The starting design was a 65-residue minibinder set against a bacterial DUF523 domain-containing protein.

Target sequence: MEKLLISTCLLGVETRYDGGHNLLPKLHLLKERYILISACPEVDGGLPTPRDPAERIGESVLTITNEDVTEQFNLGANIALDLCKKHKIKKALLKKNSPSCGHSQIYDGSFTGNLINRDGVTAELLKANGIKVYNEDEIDKLL

Starting binder sequence: MIRVNLYDPEHDTYVLILPEDGQPIITPRPYEGDGLVVRSMEEARRAARRAERHHRIRLQIQVVN

Structure prediction before any mutation:
Amino acid sequence: MEKLLISTCLLGVETRYDGGHNLLPKLHLLKERYILISACPEVDGGLPTPRDPAERIGESVLTITNEDVTEQFNLGANIALDLCKKHKIKKALLKKNSPSCGHSQIYDGSFTGNLINRDGVTAELLKANGIKVYNEDEIDKLL
Amino acid sequence: MIRVNLYDPEHDTYVLILPEDGQPIITPRPYEGDGLVVRSMEEARRAARRAERHHRIRLQIQVVN
Repeated sequence: MEKLLISTCLLGVETRYDGGHNLLPKLHLLKERYILISACPEVDGGLPTPRDPAERIGESVLTITNEDVTEQFNLGANIALDLCKKHKIKKALLKKNSPSCGHSQIYDGSFTGNLINRDGVTAELLKANGIKVYNEDEIDKLL
Repeated sequence: MIRVNLYDPEHDTYVLILPEDGQPIITPRPYEGDGLVVRSMEEARRAARRAERHHRIRLQIQVVN
């Protein structure tokens, strides 16, 4: 059965800080088709749960309180890539618009809700390494 | 009650057992609060063997203190 990397927040585990529920209505179909391997690059890179909102600006990631968290984002991205290499993963389902996981669109760093055509730190790294990235709006392409 | 982590030393990864359906999910680290809670080490060993078969890996059980 093919392996899929998935953002941990999309699994909806209730023991997470945000009281997460099953956030994907088609998660059970994914579990029937794929062996799921999860990553949470922001937490994996050393950020707490909960944490201040962050947006990508240039080559940096800054929180709304102007804290530089670029190193944590980069570390988490590399951890996700290492998972993909270790488990020969070719596809990832990542949370849309996230400054780490967002594929094709992320917020522009102004903290005003403006989306731009850019990848998050993890999505960018995985794509550069030949991994196909999907977001929750694209689940039908994985089924 | 015993809380355990399921650790794969070959890959330096962990297995999270999803509470809603018991599915074993590989993760890069043990997230806070995600450890498996069991009533005995025998329950922990059964869960580990199921995860080992599902992912074709070898797991060590680590008791969380």

All structures here were computed, and every outcome is a prediction drawn from a modeled interface, with nothing measured.

The binder's third strand lay along a target strand, with binder Ile25 against target Leu36, Ile37 and Ser38, and binder Ile26 pairing its backbone with target Ser38. In the following binder loop, Pro28 rested on target Ile79 and Leu83, while Arg29 and Tyr31 met target Val43 and Asp44. Binder Glu20 and Asp21 formed salt bridges with target Lys31, which binder Gln23 also touched. Binder His11 lay against target Lys86 and His87, and binder His55 against target Ile35.

Round 1 made the replacement R29D in the loop after the binder's third strand, and the predicted effect was negative. Arg29 had hydrogen-bonded to the backbone of target Val43 and leaned on target Asp44. The aspartate variant could not be placed reliably, so repulsion between the two acids is only an inference. The starting design remained the current lead.

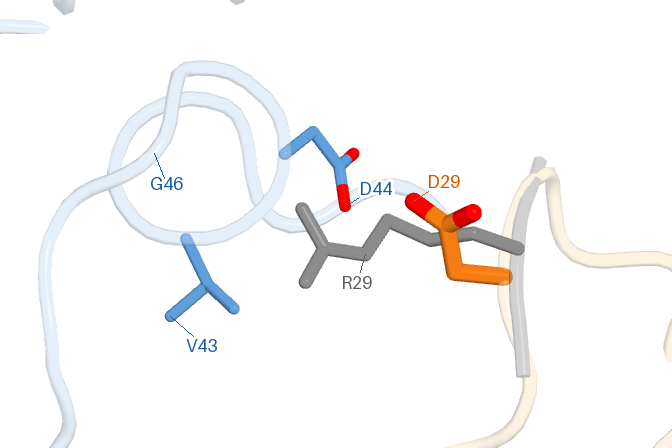
R29D laid onto the earlier design's pose, with the old side chain in gray, the new one in orange, and target Val43, Asp44 and Gly46 in blue. In every panel, a dashed line is a polar contact in that particular model; a bond that most other predictions lack is treated as absent in the text.

Round 2 tried D34Y in a binder loop, and the variant ranked far higher. Aspartate had held no lasting contact with the target, whereas tyrosine lay against target Val13 and hydrogen-bonded to the backbone of target Glu14. A ring with a polar tip plausibly suits this pairing of hydrophobic side chain and accessible backbone. Binder Pro28 also gained contact with target Ala39 and Asp44, although binder Ile25 left target Ser38 and binder Tyr31 lost its bond to the backbone of target Cys40. The variant became the current lead.

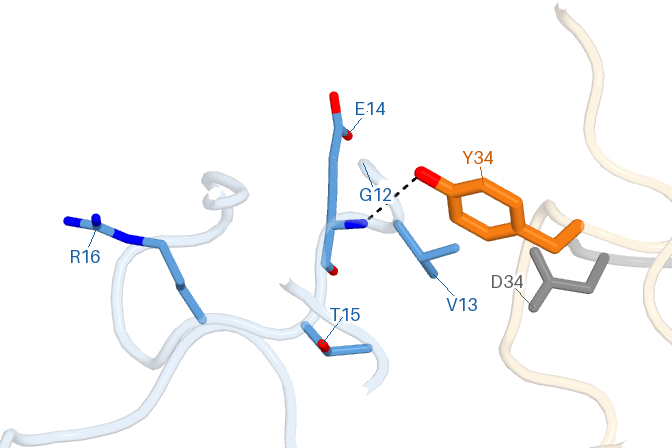
D34Y beside the target stretch from Gly12 to Arg16.

Round 3 changed the same binder position with Y34E, which ranked lower. Glutamate still reached target Val13, but the hydrogen bond to the backbone of target Glu14 was gone. An acid probably covers valine less well than a ring does, and its charge may be unwelcome near the target's glutamate. Tyrosine was kept.

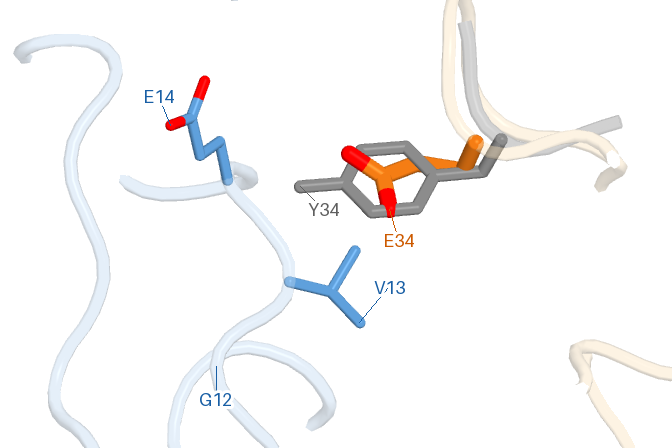
Y34E with target Gly12, Val13 and Glu14.

In round 4, H55L in the binder's helix had a negative predicted effect. In the current lead, histidine only grazed target Ile35 and Leu36, and leucine grazed Ile35 alone. Binder Ile26 gained backbone pairing with target Leu36 and contact with target His87, but lost a hydrogen bond to target Ser38. Binder Pro28 left target Ala39, and binder Arg29 lost its bond to target Val43. These scattered shifts offered no single clear cause, and the replacement was set aside.

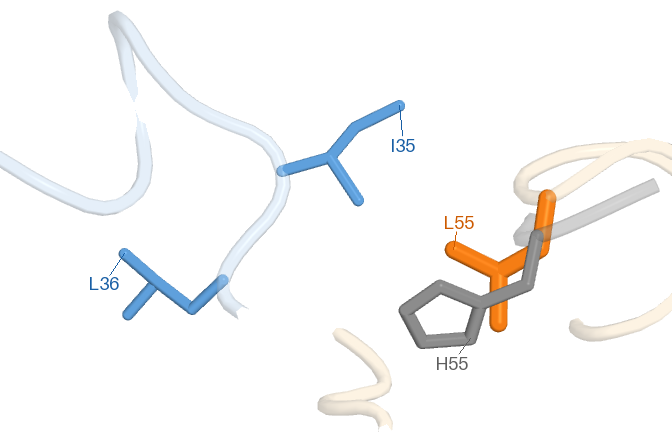
H55L near target Ile35 and Leu36.

Round 5 placed I26L in the binder's third strand, and the design ranked far lower. Leucine preserved the contact with target Ile37 and the backbone pairing with target Ser38, but a further hydrogen bond to Ser38 disappeared. Binder Pro28 lost target Ala39, while binder Tyr31 picked up target Cys40. These changes seem small for so large a drop. Isoleucine branches next to the backbone and favors strands, so its exact shape may have mattered.

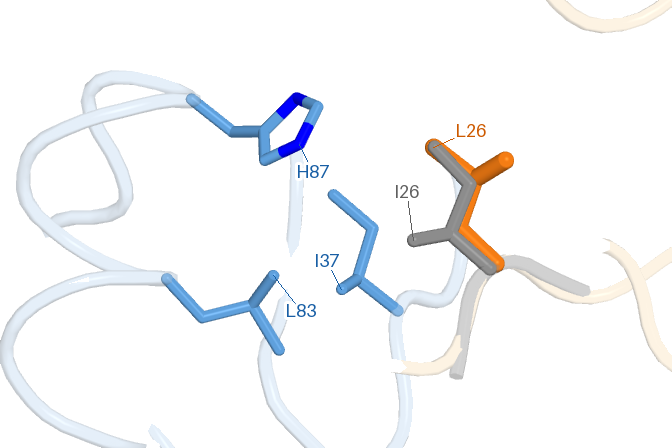
I26L among target Ile37, Leu83 and His87.

Round 6 tested I26T at that strand position, with a strongly negative predicted effect. Where isoleucine had sat against target Ile37, the threonine variant gave no dependable arrangement to inspect. Threonine branches as isoleucine does but is smaller and polar, which suggests that branching alone was insufficient without hydrophobic bulk.

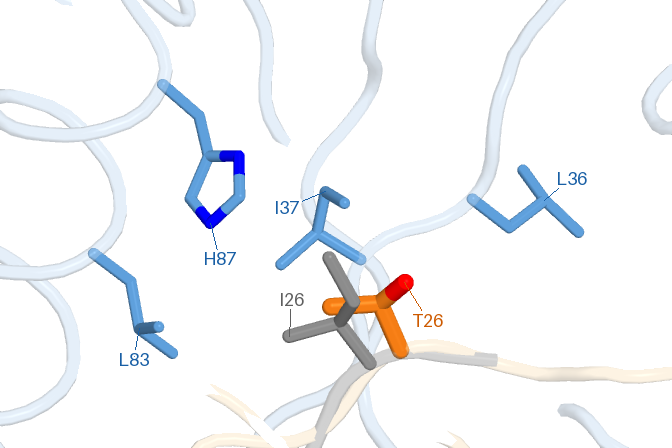
I26T with target Leu36, Ile37, Leu83 and His87.

Round 7 introduced L16R in the binder's second strand and ranked far lower. Leucine had only brushed target Val13, yet with arginine the binder's position on the target became uncertain. Losing so light a contact hardly explains the result. A long, charged side chain may have disturbed the binder's own packing or fitted poorly beside the valine.

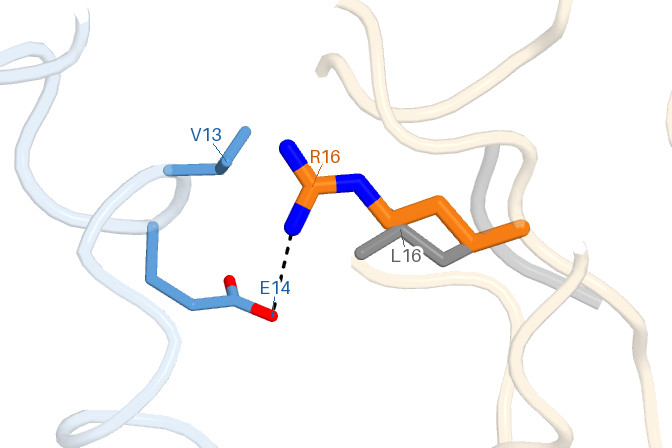
L16R near target Val13 and Glu14.

The predicted effect of Y31Q, a binder loop replacement in round 8, was strongly negative. Tyrosine had nestled against target Thr8 and Val43 while hydrogen-bonding to target Asp44. Glutamine retained only the Thr8 contact. Although an amide can donate hydrogen bonds, it apparently could not stand in for a broad ring that holds its hydroxyl at a fixed reach.

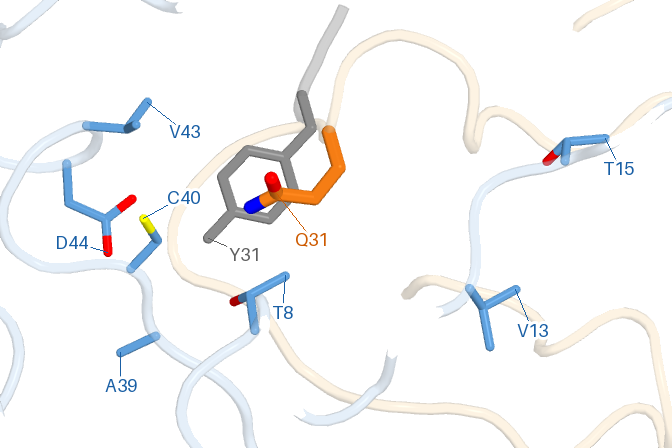
Y31Q amid target residues including Thr8, Cys40, Val43 and Asp44.

Round 9 put P28D just beyond the binder's third strand, and it ranked far below the current lead. Proline had touched target Ala39, Asp44, Ile79 and Leu83, and no trustworthy pose emerged for aspartate. The likely trouble was a negative charge on a mostly hydrophobic patch already bordered by an acid. The loop would also have lost the stiffness of the proline ring.

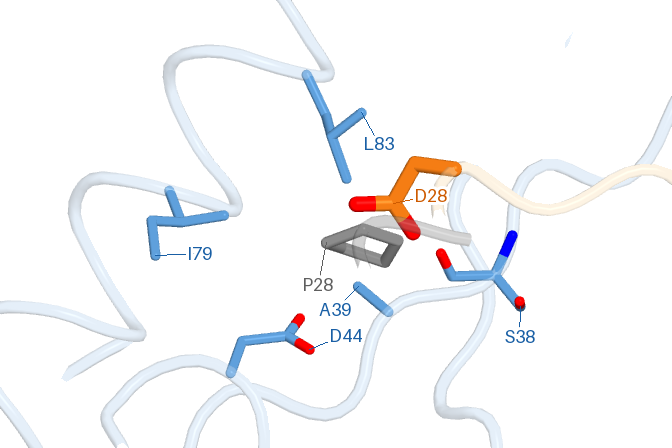
P28D with target Ser38, Ala39, Asp44, Ile79 and Leu83.

Round 10 made S40T in a binder loop and left the ranking essentially unchanged. Neither serine nor threonine kept up any contact with the target, so the added methyl group presumably had little to act on. The current lead retained serine.

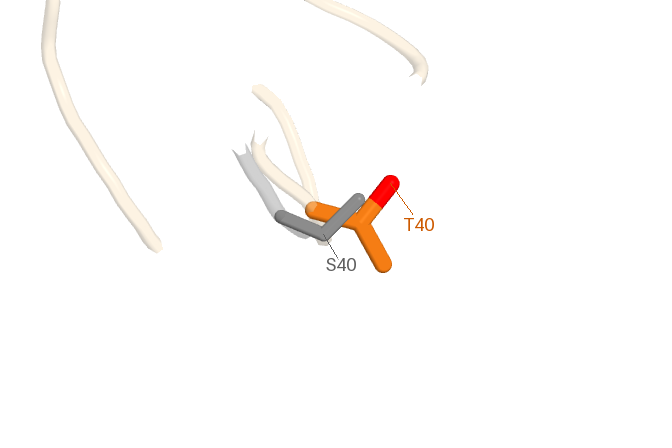
S40T on the binder, with no target residue close enough to be drawn.

In round 11, the binder loop replacement Y31H ranked far lower. Histidine stayed against target Val43 but lacked tyrosine's contact with target Thr8 and its hydrogen bond to target Asp44. Binder Arg29 and Tyr34 also lost their bonds to the target backbone, and binder Pro28 left target Ala39, though binder Ile25 regained target Ser38. Taken with the glutamine result, this suggested that the site needed tyrosine's combination of length, ring surface and hydroxyl.

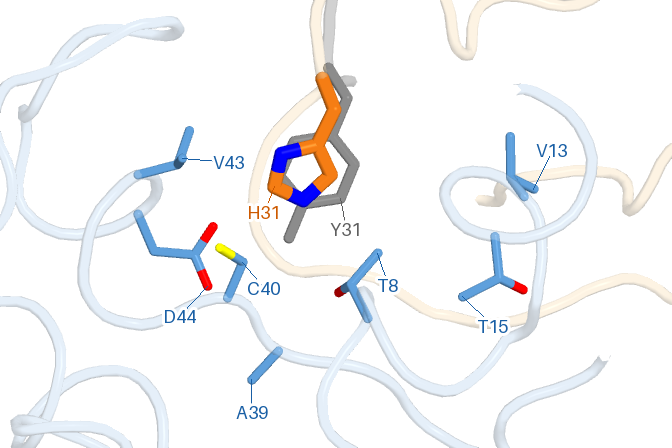
Y31H and nearby target residues, including Thr8, Ala39, Val43 and Asp44.

Round 12 brought I26Q to the binder's third strand, and the predicted effect was strongly negative. Isoleucine's fit along target Ile37 and Ser38 gave way to a complex too uncertain to interpret. A flexible, polar side chain is probably a poor partner for the target's isoleucine. With leucine, threonine and glutamine all far behind, the position appeared to depend on both shape and hydrophobicity.

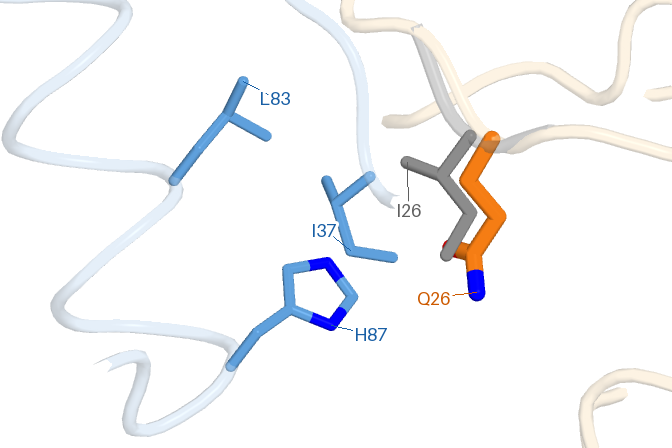
I26Q beside target Ile37, Leu83 and His87.

Round 13 combined two binder loop replacements, H11Y and Y34N, and ranked about level with the current lead. Tyr11 lay against target Lys86 and His87, without the backbone hydrogen bond to Lys86 seen with histidine. Asn34 only skimmed target Val13 and made no bond to target Glu14. Meanwhile, binder Leu16 settled onto target Val13, and binder Arg29 moved its hydrogen bond from the backbone of target Val43 to that of Asp44. Gains may have offset losses, but neither replacement was tested alone, and neither was carried forward.

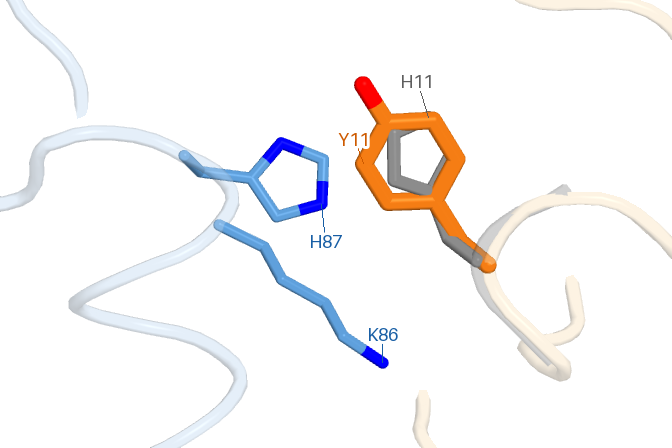
H11Y, one of the paired replacements, with target Lys86 and His87.

Round 14 tried H11D by itself, and the predicted effect was roughly neutral. Aspartate in this binder loop kept contact with target Lys86 and formed a salt bridge with it, while the backbone hydrogen bond was lost. The exchange may have been about even, as salt bridges open to water often add little. His11 stayed in the current lead.

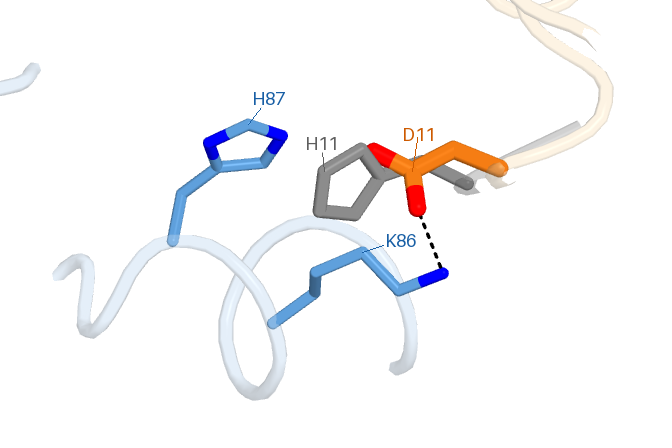
H11D next to target Lys86 and His87.

With R29W in round 15, the design ranked lower. Arginine had reached from its binder loop to lie against target Val43 and Asp44 and bond to the Val43 backbone. Tryptophan made only glancing contact with both, and the bond vanished, although binder Tyr31 gained contact with target Cys40. The bulky, rigid ring seemed ill suited to the polar groups on offer here.

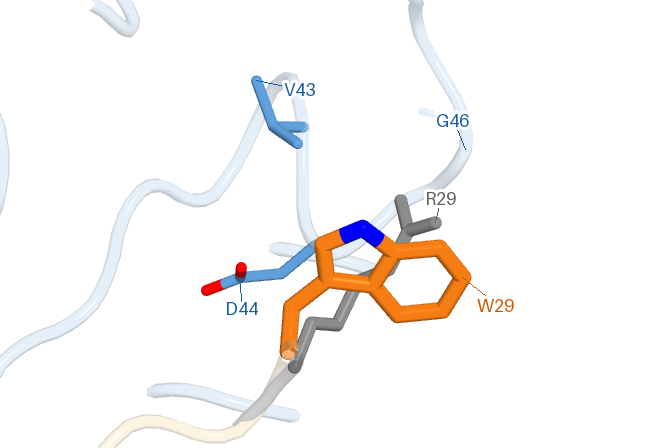
R29W with target Val43, Asp44 and Gly46.

Round 16 made Q23F in the binder's third strand, and the predicted effect was positive. Glutamine had rested on target Lys31, and phenylalanine kept that contact while extending to target Leu36. The ring plausibly covered both the leucine and the hydrocarbon stem of the lysine. Binder Ile25 regained target Ser38, and binder Ile26 added backbone pairing with target Leu36 while giving up a hydrogen bond to Ser38. Binder Pro28 lost target Ala39, so that contact was evidently dispensable. This variant, carrying D34Y and Q23F, became the current lead.

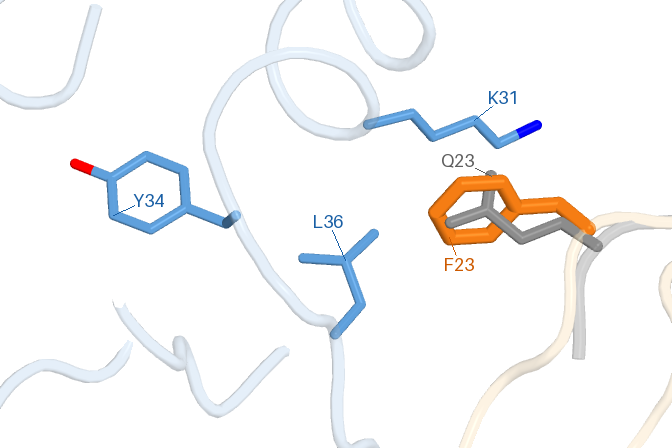
Q23F beside the target's Lys31, Tyr34 and Leu36.

Round 17 tested R29E in the loop following that strand, and it ranked lower. Arginine's hydrogen bond to the backbone of target Val43 was lost, and glutamate brought its negative charge close to target Asp44. Binder Ile25 also drew away from target Leu36 and Ser38, though binder Ile26 recovered a bond to Ser38. Charge repulsion would fit both this result and the earlier one with aspartate.

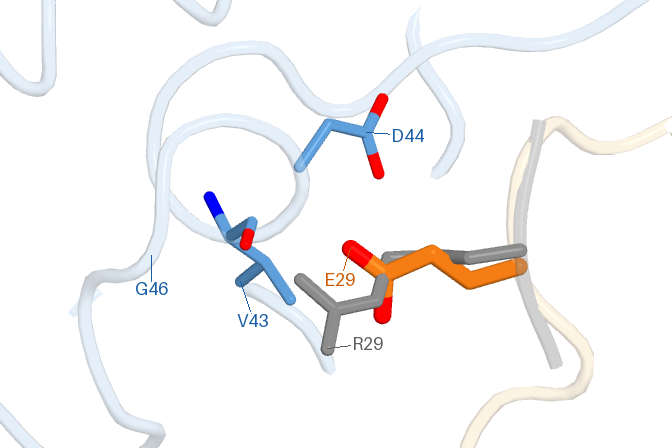
R29E near target Val43, Asp44 and Gly46.

Round 18 paired R29Q in the binder loop with H55L in the helix, and the design ranked higher. Glutamine hydrogen-bonded to target Asp44 in place of arginine's bond to the Val43 backbone, and leucine sat against target Ile35, which histidine had only grazed. Binder Ile26 gained contact with target His87, and binder Tyr31 gained a hydrogen bond to target Thr8. Binder Ile25 and Pro28 lost target Ser38 and Asp44, respectively. A neutral amide suits an acid and leucine suits isoleucine, but the credit could not be divided: R29Q was never tried alone, and H55L alone had ranked lower on an earlier lead. Both were carried forward.

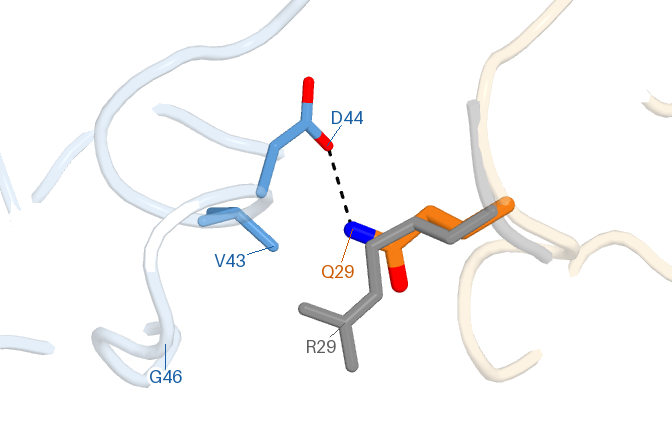
R29Q, one of the paired replacements, with target Val43, Asp44 and Gly46.

That design was the best overall, carrying Q23F, R29Q, D34Y and H55L. It ranked far higher than the start, and its interface was predicted with confidence.

Final binder sequence: MIRVNLYDPEHDTYVLILPEDGFPIITPQPYEGYGLVVRSMEEARRAARRAERHLRIRLQIQVVN

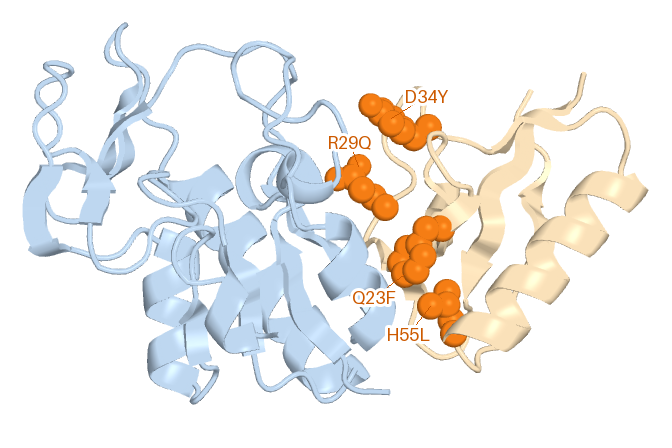
The whole final complex, with the target in pale blue, the binder in pale orange, and side chains that differ from the start as orange spheres.

Against this target, the predictions favored a binder strand paired with target Leu36 and Ser38, and an interface carried by binder positions 26, 28 and 31. These called for isoleucine against target Ile37, proline on target Ile79 and Leu83, and tyrosine spanning target Thr8, Val43 and Asp44. Aromatic side chains extended that core, with binder Tyr34 at target Val13 and Glu14 and binder Phe23 across target Lys31 and Leu36. Binder position 29 did best with a flexible hydrogen-bond donor, either arginine or, together with Leu55, glutamine. Binder positions 11 and 40 tolerated the changes tried. On the binder, the predictions argued against acids at 28, 29 and 34, tryptophan at 29, arginine at 16, smaller polar substitutes for Tyr31, and even as close a substitute as leucine for Ile26.